# Side-chain recognition at the surface of a c-type cytochrome

The target was a c-type cytochrome from Limisphaerales, possibly one domain of a larger protein. The site addressed by an 89-residue helical minibinder combined a helical stretch bearing basic and nonpolar side chains with neighbouring strand and loop residues.

Target sequence: MRQSVHMVIGIPPRSWALAVGVALAVSHASLHADGATLFQKNCAPCHGPKGKPNAKMVRLLGVRDLTQSRISEAEIERQILEGRLEGTRQVMPAFKESLKEAEVKALVQHVLGLRRQSR

Starting binder: MKKKILKTVKKIIKLLRKYVKENPDDEEKKKEVIDLVKDILVFVVALFDGEDPKAVEAELADVIPNGDDPENALSLMEMLVDAIEKEED

Modelled complex:
């Protein structure tokens, strides 16, 4: 009466199947995790882990909600590379000297992804 | 008194940057700087906002992660201190 649907793994060392599954997940997550990891390290301190800043960051630095931003992909890249000023005061740091081009592009894609999550 | 506190914090930022630059490969000293930056930032924000330091610490918990680059932490503290100074004007 009960199902025998668990003939999925016929291999005694289940650690091999788990290792393969983890490796594939890590490879996929690596492409997205590079952007996500870079965002958590470099951007989330001000923007919040999901792109929604806390009230003190909004008040003090004018940090914008990335989930509702409508700026172009090129402008996202420009702001990451060059930062943002209010008058003479730096309110977002420039990353052009600390991040490689590929890393900046990974961040751009991560930020665009934050917009889709807010829908 | 408030201006003197902010001036002192800016001097501390300069000293910590020098300390970090003189010890670029010392992970223990980098951790010390990050811990100090966290404590100073919580103190300054709590003082100027009139809030309980524990509440501010919880609110800023994600702002300076423990494994961050101390140069990034110092730059963030400097930006926040400058913003607090601007508000006080």
């Amino acid at each position: 009466m009960r199902q025998s649907v668990h003939m999925v793994i016929g291999i005694p060392p289940r650690s091999w199947a788990l290792a393969v599954g983890v490796a594939l997940a890590v490879s996929h997550a690596s492409l997205h995790a590079d952007g996500a990891t870079l965002f958590q390290k470099n951007c989330a301190p001000c923007h919040g882990p999901k792109g929604k800043p806390n009230a003190k960051m909004v008040r003090l630095l004018g940090v914008r909600d990335l989930t509702q931003s409508r700026i172009s992909e090129a402008e996202i890249e420009r702001q990451i590379l060059e930062g943002r000023l209010e008058g003479t005061r730096q309110v977002m740091p420039a990353f052009k000297e600390s991040l490689k081009e590929a890393e900046v592009k990974a961040l751009v894609q991560h930020v665009l992804g934050l917009r889709r999550q807010s829908r | 008194m408030k201006k003197k506190i902010l001036k002192t914090v800016k001097k501390i930022i300069k000293l910590l940057r020098k300390y970090v630059k003189e010890n670029p490969d010392d992970e223990e000293k980098k951790k010390e700087v990050i811990d100090l930056v966290k404590d100073i930032l919580v103190f300054v924000v709590a003082l100027f906002d009139g809030e309980d330091p524990k509440a501010v610490e919880a609110e800023l918990a994600d702002v300076i992660p423990n494994g961050d680059d101390p140069e990034n932490a110092l730059s963030l503290m400097e930006m926040l201190v400058d913003a607090i100074e601007k508000e006080e004007d």

All structures and binding effects described here were calculated, and only experiments could confirm them. Each design was made from, and compared with, the current lead, initially the starting binder.

## 1. M79H

Binder Met79, in helix 4, rested against target Val91 and Pro93. The replacement M79H was predicted to diminish binding sharply, and no reliable complex emerged. A rigid, polar imidazole probably could not reproduce the fit of flexible methionine against these nonpolar neighbours.

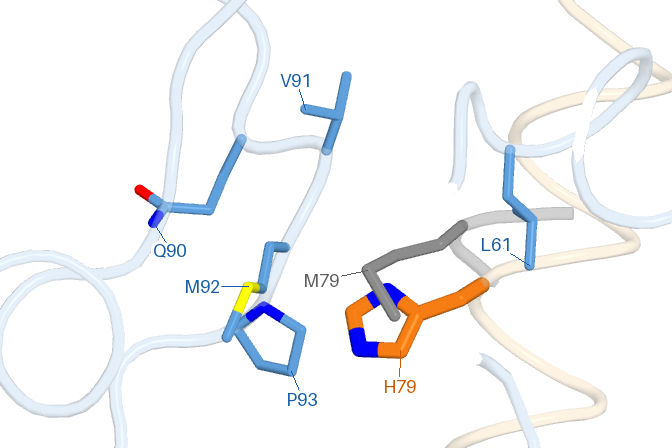
M79H beside target Leu61, Val91, Met92 and Pro93, with the old side chain gray, the new one orange and target residues blue. Throughout, dashed lines are the polar contacts of just the one model drawn; some don't hold up in repeat predictions, and the text doesn't count them.

## 2. V63M and A83V

Binder Val63, in a loop, touched target Met57, while Ala83 in helix 4 met target Leu60. Together, V63M and A83V were predicted to diminish binding greatly, leaving the binder's placement uncertain. Both added bulk at existing contacts, so crowding was plausible, although neither could be blamed individually.

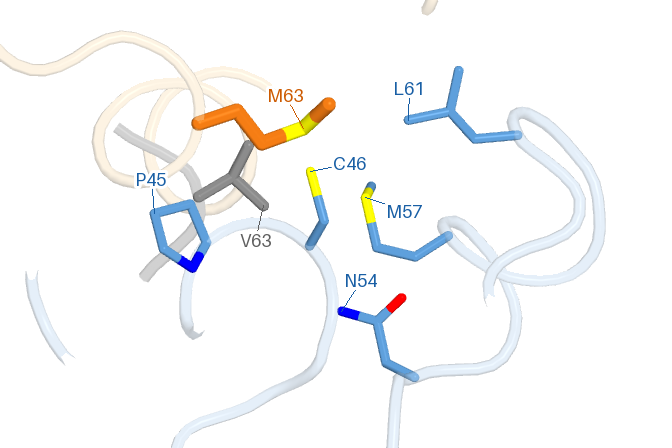
V63M near target Pro45, Asn54, Met57 and Leu61.

## 3. D49E

From helix 2, binder Asp49 formed salt bridges with target Lys56 and Arg59. A large loss of predicted binding followed D49E, and the complex could not be modelled convincingly. Since the charge was conserved, the extra methylene may have carried the carboxylate out of register with its partners.

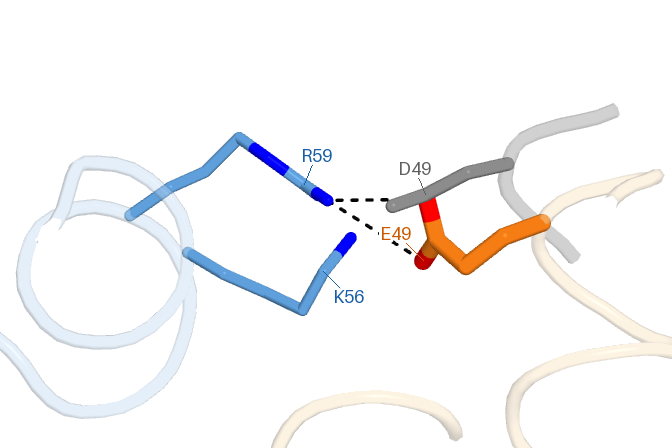
D49E with target Lys56 and Arg59.

## 4. G67I

Gly67, in the binder loop before helix 4, had no persistent contact with the target. G67I was predicted to boost binding, and this design became the current lead.

Isoleucine lay against target Pro45, whose ring presumably suited a hydrocarbon partner. Elsewhere, binder Asp62 gained a hydrogen bond to target Asn54, binder Val63 met that same asparagine, and binder Leu60 reached target Lys56. Binder Ile84 drew away from target Leu60. The benefit may therefore have included a wider resettling of the interface.

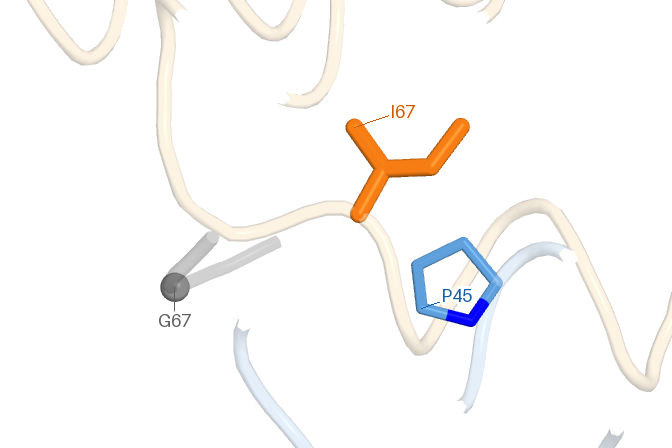
G67I beside target Pro45, with the old binder superimposed on the new pose.

## 5. L76K and M79L

In binder helix 4, Leu76 grazed target Pro45, Cys46, Met57 and Leu61, while Met79 now contacted target Leu61 and the stretch from Gln90 to Pro93. Combining L76K with M79L was predicted to diminish binding severely, with no dependable pose. Lysine brought charge into nonpolar surroundings, and branched leucine lacked methionine's reach; either could have been responsible.

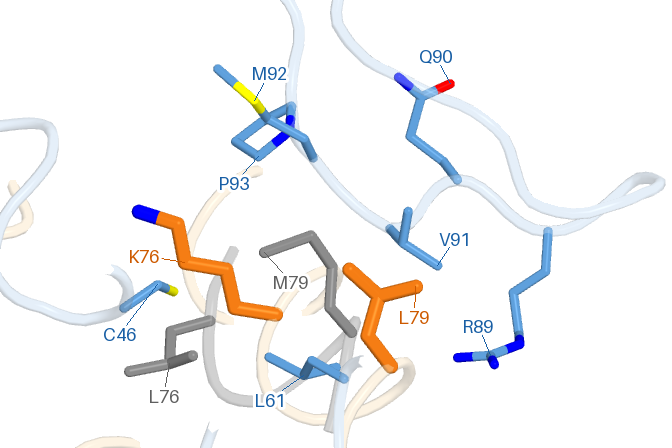
M79L and L76K amid target Cys46, Leu61 and Arg89 through Pro93.

## 6. K38F

Binder Lys38, in helix 2, made no lasting contact with the target. K38F was predicted to diminish binding, so the current lead stood. Phenylalanine likewise found no partner, while binder Asp62 and Val63 lost target Asn54 and binder Leu60 lost target Lys56. The contacts did not reveal how this remote replacement caused those losses.

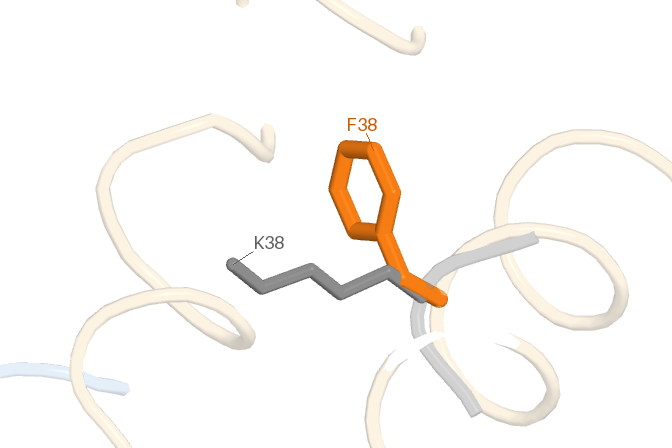
K38F, with no target residue near enough to be drawn.

## 7. D49K and L60S

Binder Asp49 paired with target Lys56 and Arg59, and binder Leu60, in helix 3, leaned on the same lysine. With D49K and L60S, predicted binding fell steeply and no credible arrangement was found. Charge reversal probably introduced repulsion, while serine removed nonpolar surface. Their separate effects were unresolved.

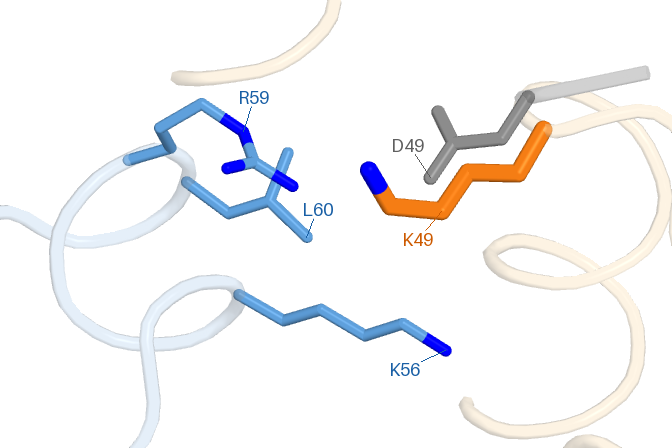
D49K facing target Lys56, Arg59 and Leu60.

## 8. V45E and L80V

Binder Val45, in helix 2, touched target Lys56; Leu80, in helix 4, nestled against target Met57, Leu60 and Leu61. The pair V45E and L80V was predicted to diminish binding markedly, yielding no trustworthy complex. The shorter valine may have left a gap, or glutamate may have been poorly accommodated despite the nearby positive charge.

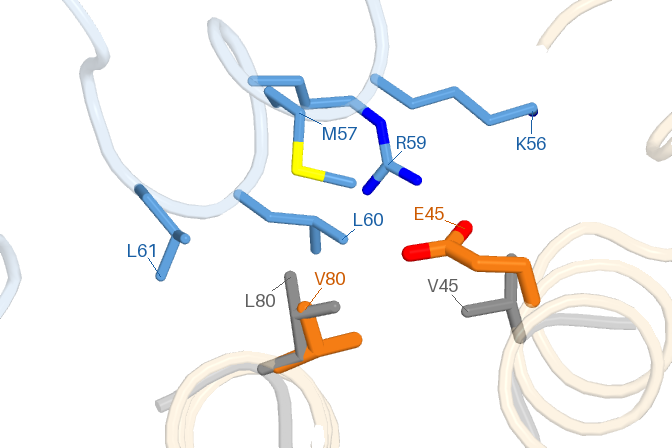
L80V and V45E along target Lys56, Met57, Arg59, Leu60 and Leu61.

## 9. L80E

L80E alone altered the binder leucine that met target Met57, Leu60 and Leu61. Modelled binding was greatly diminished, and the docking became indeterminate. Burying a carboxylate in this hydrophobic cluster would cost hydration without supplying a compensating charge, a likely explanation.

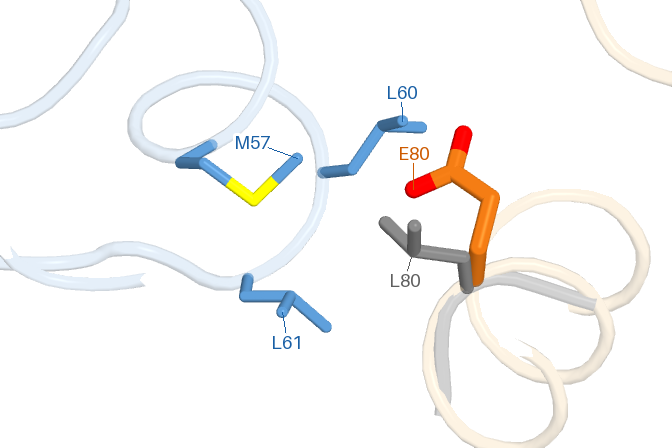
L80E near target Met57, Leu60 and Leu61, with the variant superimposed on the earlier design's pose.

## 10. E51D

Binder Glu51 reached from a loop to form a salt bridge with target Lys56. E51D was predicted to diminish binding, although the bridge survived.

Target Asn54 lost its hydrogen bonds to binder Asp62 and the Glu59 backbone, along with its contact with binder Val63. New contacts from binder Asp62, Leu76 and Ile84 to target Pro49, Met57 and Leu60, respectively, apparently did not compensate. The shorter acid may have kept its partner by shifting the interface.

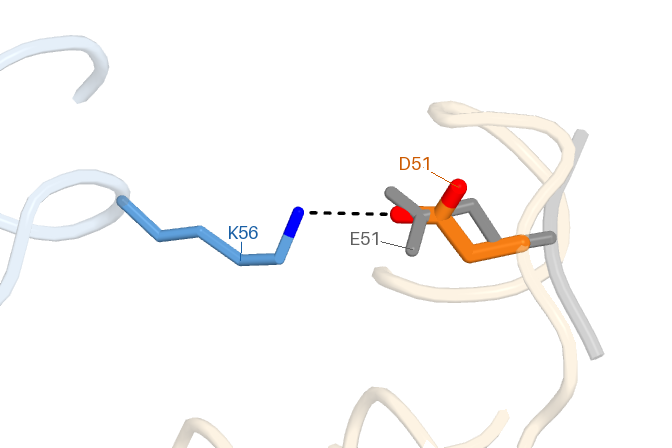
E51D with target Lys56.

## 11. N66Y

Binder loop residue Asn66 lay against target Ala44 and Pro45. N66Y was predicted to boost binding and joined G67I in the current lead. Tyrosine retained both contacts and extended to target Gln40 and Pro49. Its broad aromatic face probably covered this proline-containing surface more fully than a small amide could.

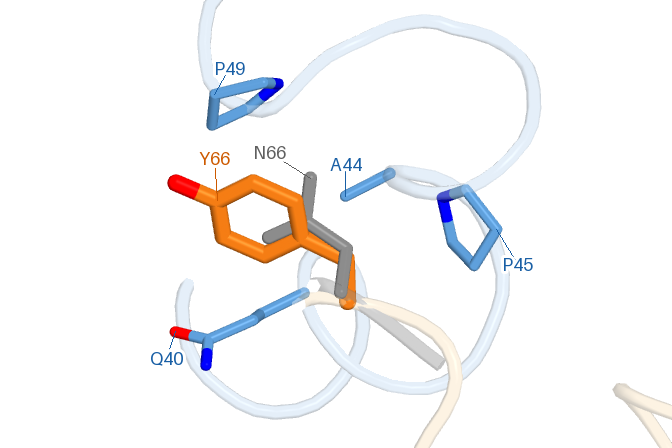
N66Y against target Gln40, Ala44, Pro45 and Pro49.

## 12. E59D and I84F

Binder Glu59, in helix 3, packed against target Lys56, formed a salt bridge with it, and hydrogen-bonded through its backbone to target Asn54. Binder Ile84, in helix 4, only brushed target Leu60. E59D with I84F left predicted binding essentially unchanged, and the pair was not retained.

Aspartate kept only the backbone bond, while phenylalanine made fuller contact with target Leu60. The effects may have cancelled, or both may have been small.

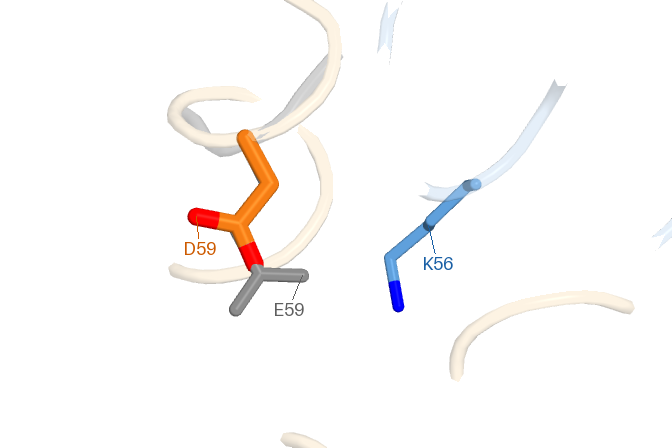
E59D beside target Lys56.

## 13. S75D

Binder Ser75, in helix 4, had no consistent target partner. S75D was predicted to make little difference to binding, and the current lead was kept. Aspartate merely skimmed target Pro93, which offered no complementary charge, suggesting a peripheral position.

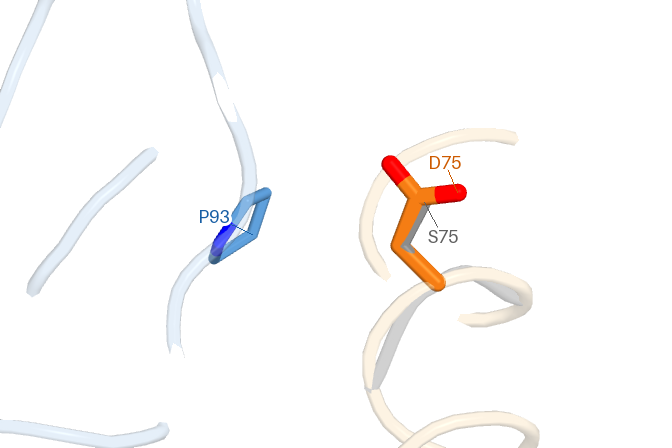
S75D near target Pro93.

## 14. V45R and E59H

Binder Val45 and Glu59 both contacted target Lys56, the glutamate also bonding through its backbone to target Asn54. V45R with E59H was predicted to diminish binding drastically, and no well-defined complex resulted. Adding a cation while removing an acid probably made this region less hospitable to the lysine, though neither replacement was examined alone.

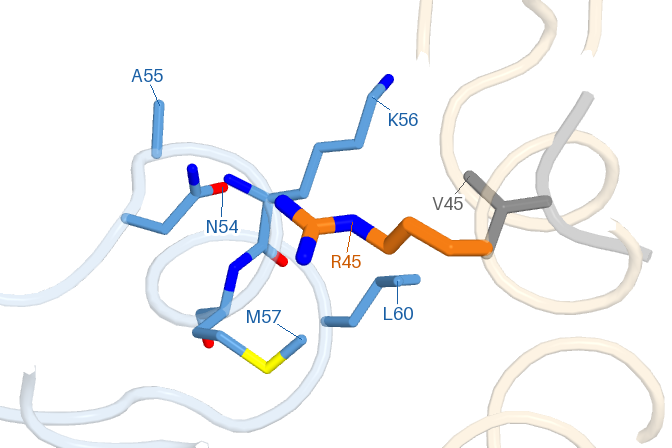
V45R near target Asn54, Lys56, Met57 and Leu60, with the variant superimposed on the earlier design's pose.

## 15. V45F and I84F

Binder Val45 touched target Lys56, and binder Ile84 sat at the fringe of target Leu60. V45F and I84F together were predicted to boost binding, and both entered the current lead.

Binder Phe45 spanned target Lys56 and Leu60, while binder Phe84 and Glu87 also closed against that leucine. Better enclosure of its hydrophobic side chain was the likely advantage. The neutral result with I84F in design 12 hinted at a role for Phe45, but neither replacement was isolated.

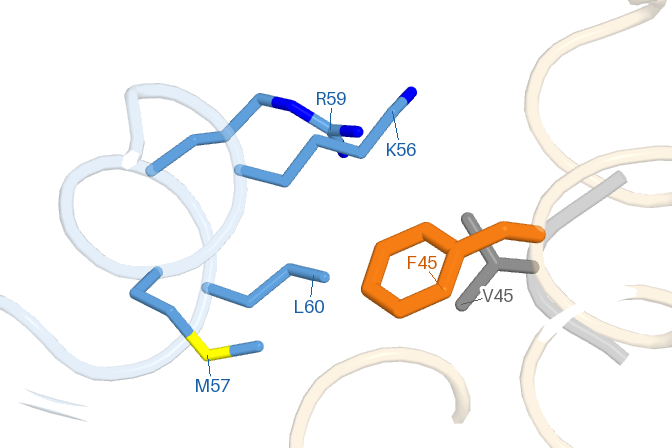
V45F beside target Lys56, Met57, Arg59 and Leu60.

## 16. E59D

Binder Glu59 still had its salt bridge and packing with target Lys56 and its backbone bond to target Asn54. E59D alone had no appreciable effect on predicted binding and was not adopted. Aspartate lost the bridge but preserved the other contacts. This ion pair thus appeared dispensable, perhaps because binder Asp49 and Glu51 also served the lysine.

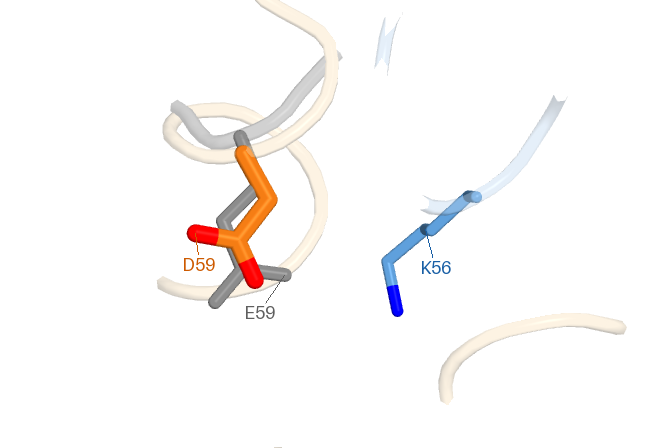
E59D with target Lys56.

## The resulting binder

Design 15 was the best overall, carrying V45F, N66Y, G67I and I84F. Its interface was modelled with confidence, and its predicted binding far exceeded that of the starting binder.

Final sequence: MKKKILKTVKKIIKLLRKYVKENPDDEEKKKEVIDLVKDILVFVFALFDGEDPKAVEAELADVIPYIDDPENALSLMEMLVDAFEKEED

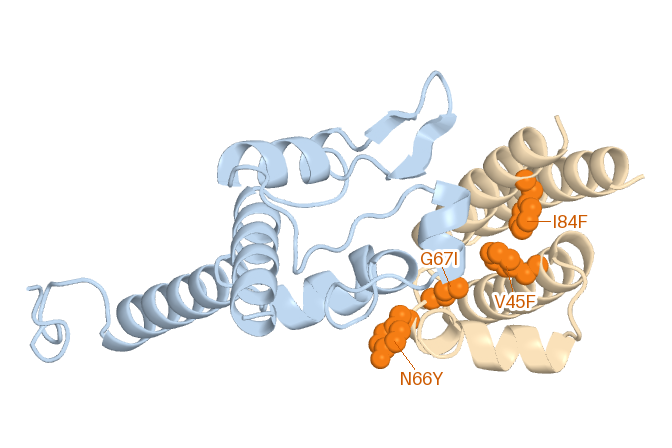
The whole final complex, with the target pale blue, the binder pale orange and side chains differing from the start as orange spheres.

## What the target wanted

The predictions favored close nonpolar coverage of two regions. Around target Met57, Leu60 and Leu61, binder Leu80 provided a hydrophobic centre, with phenylalanines at binder positions 45 and 84 flanking the target's Leu60. Flexible binder Met79 extended this surface toward target Val91 and Pro93. Around target Pro45, the favored binder residues were aromatic Tyr66 and aliphatic Ile67.

Target Lys56 and Arg59 called for acids of suitable length, particularly aspartate at binder position 49 and glutamate at 51, whereas position 59 accepted either. Contacts from binder Glu59, Asp62 and Val63 to target Asn54 also seemed worth preserving, since losses there accompanied weaker predicted binding.

The calculations argued against histidine at binder position 79, charge at 80, and an aromatic ring at the noncontacting position 38. Paired replacements suggested, less conclusively, avoiding positive charge near target Lys56, charge at binder positions 45 and 76, and extra bulk at 63 and 83.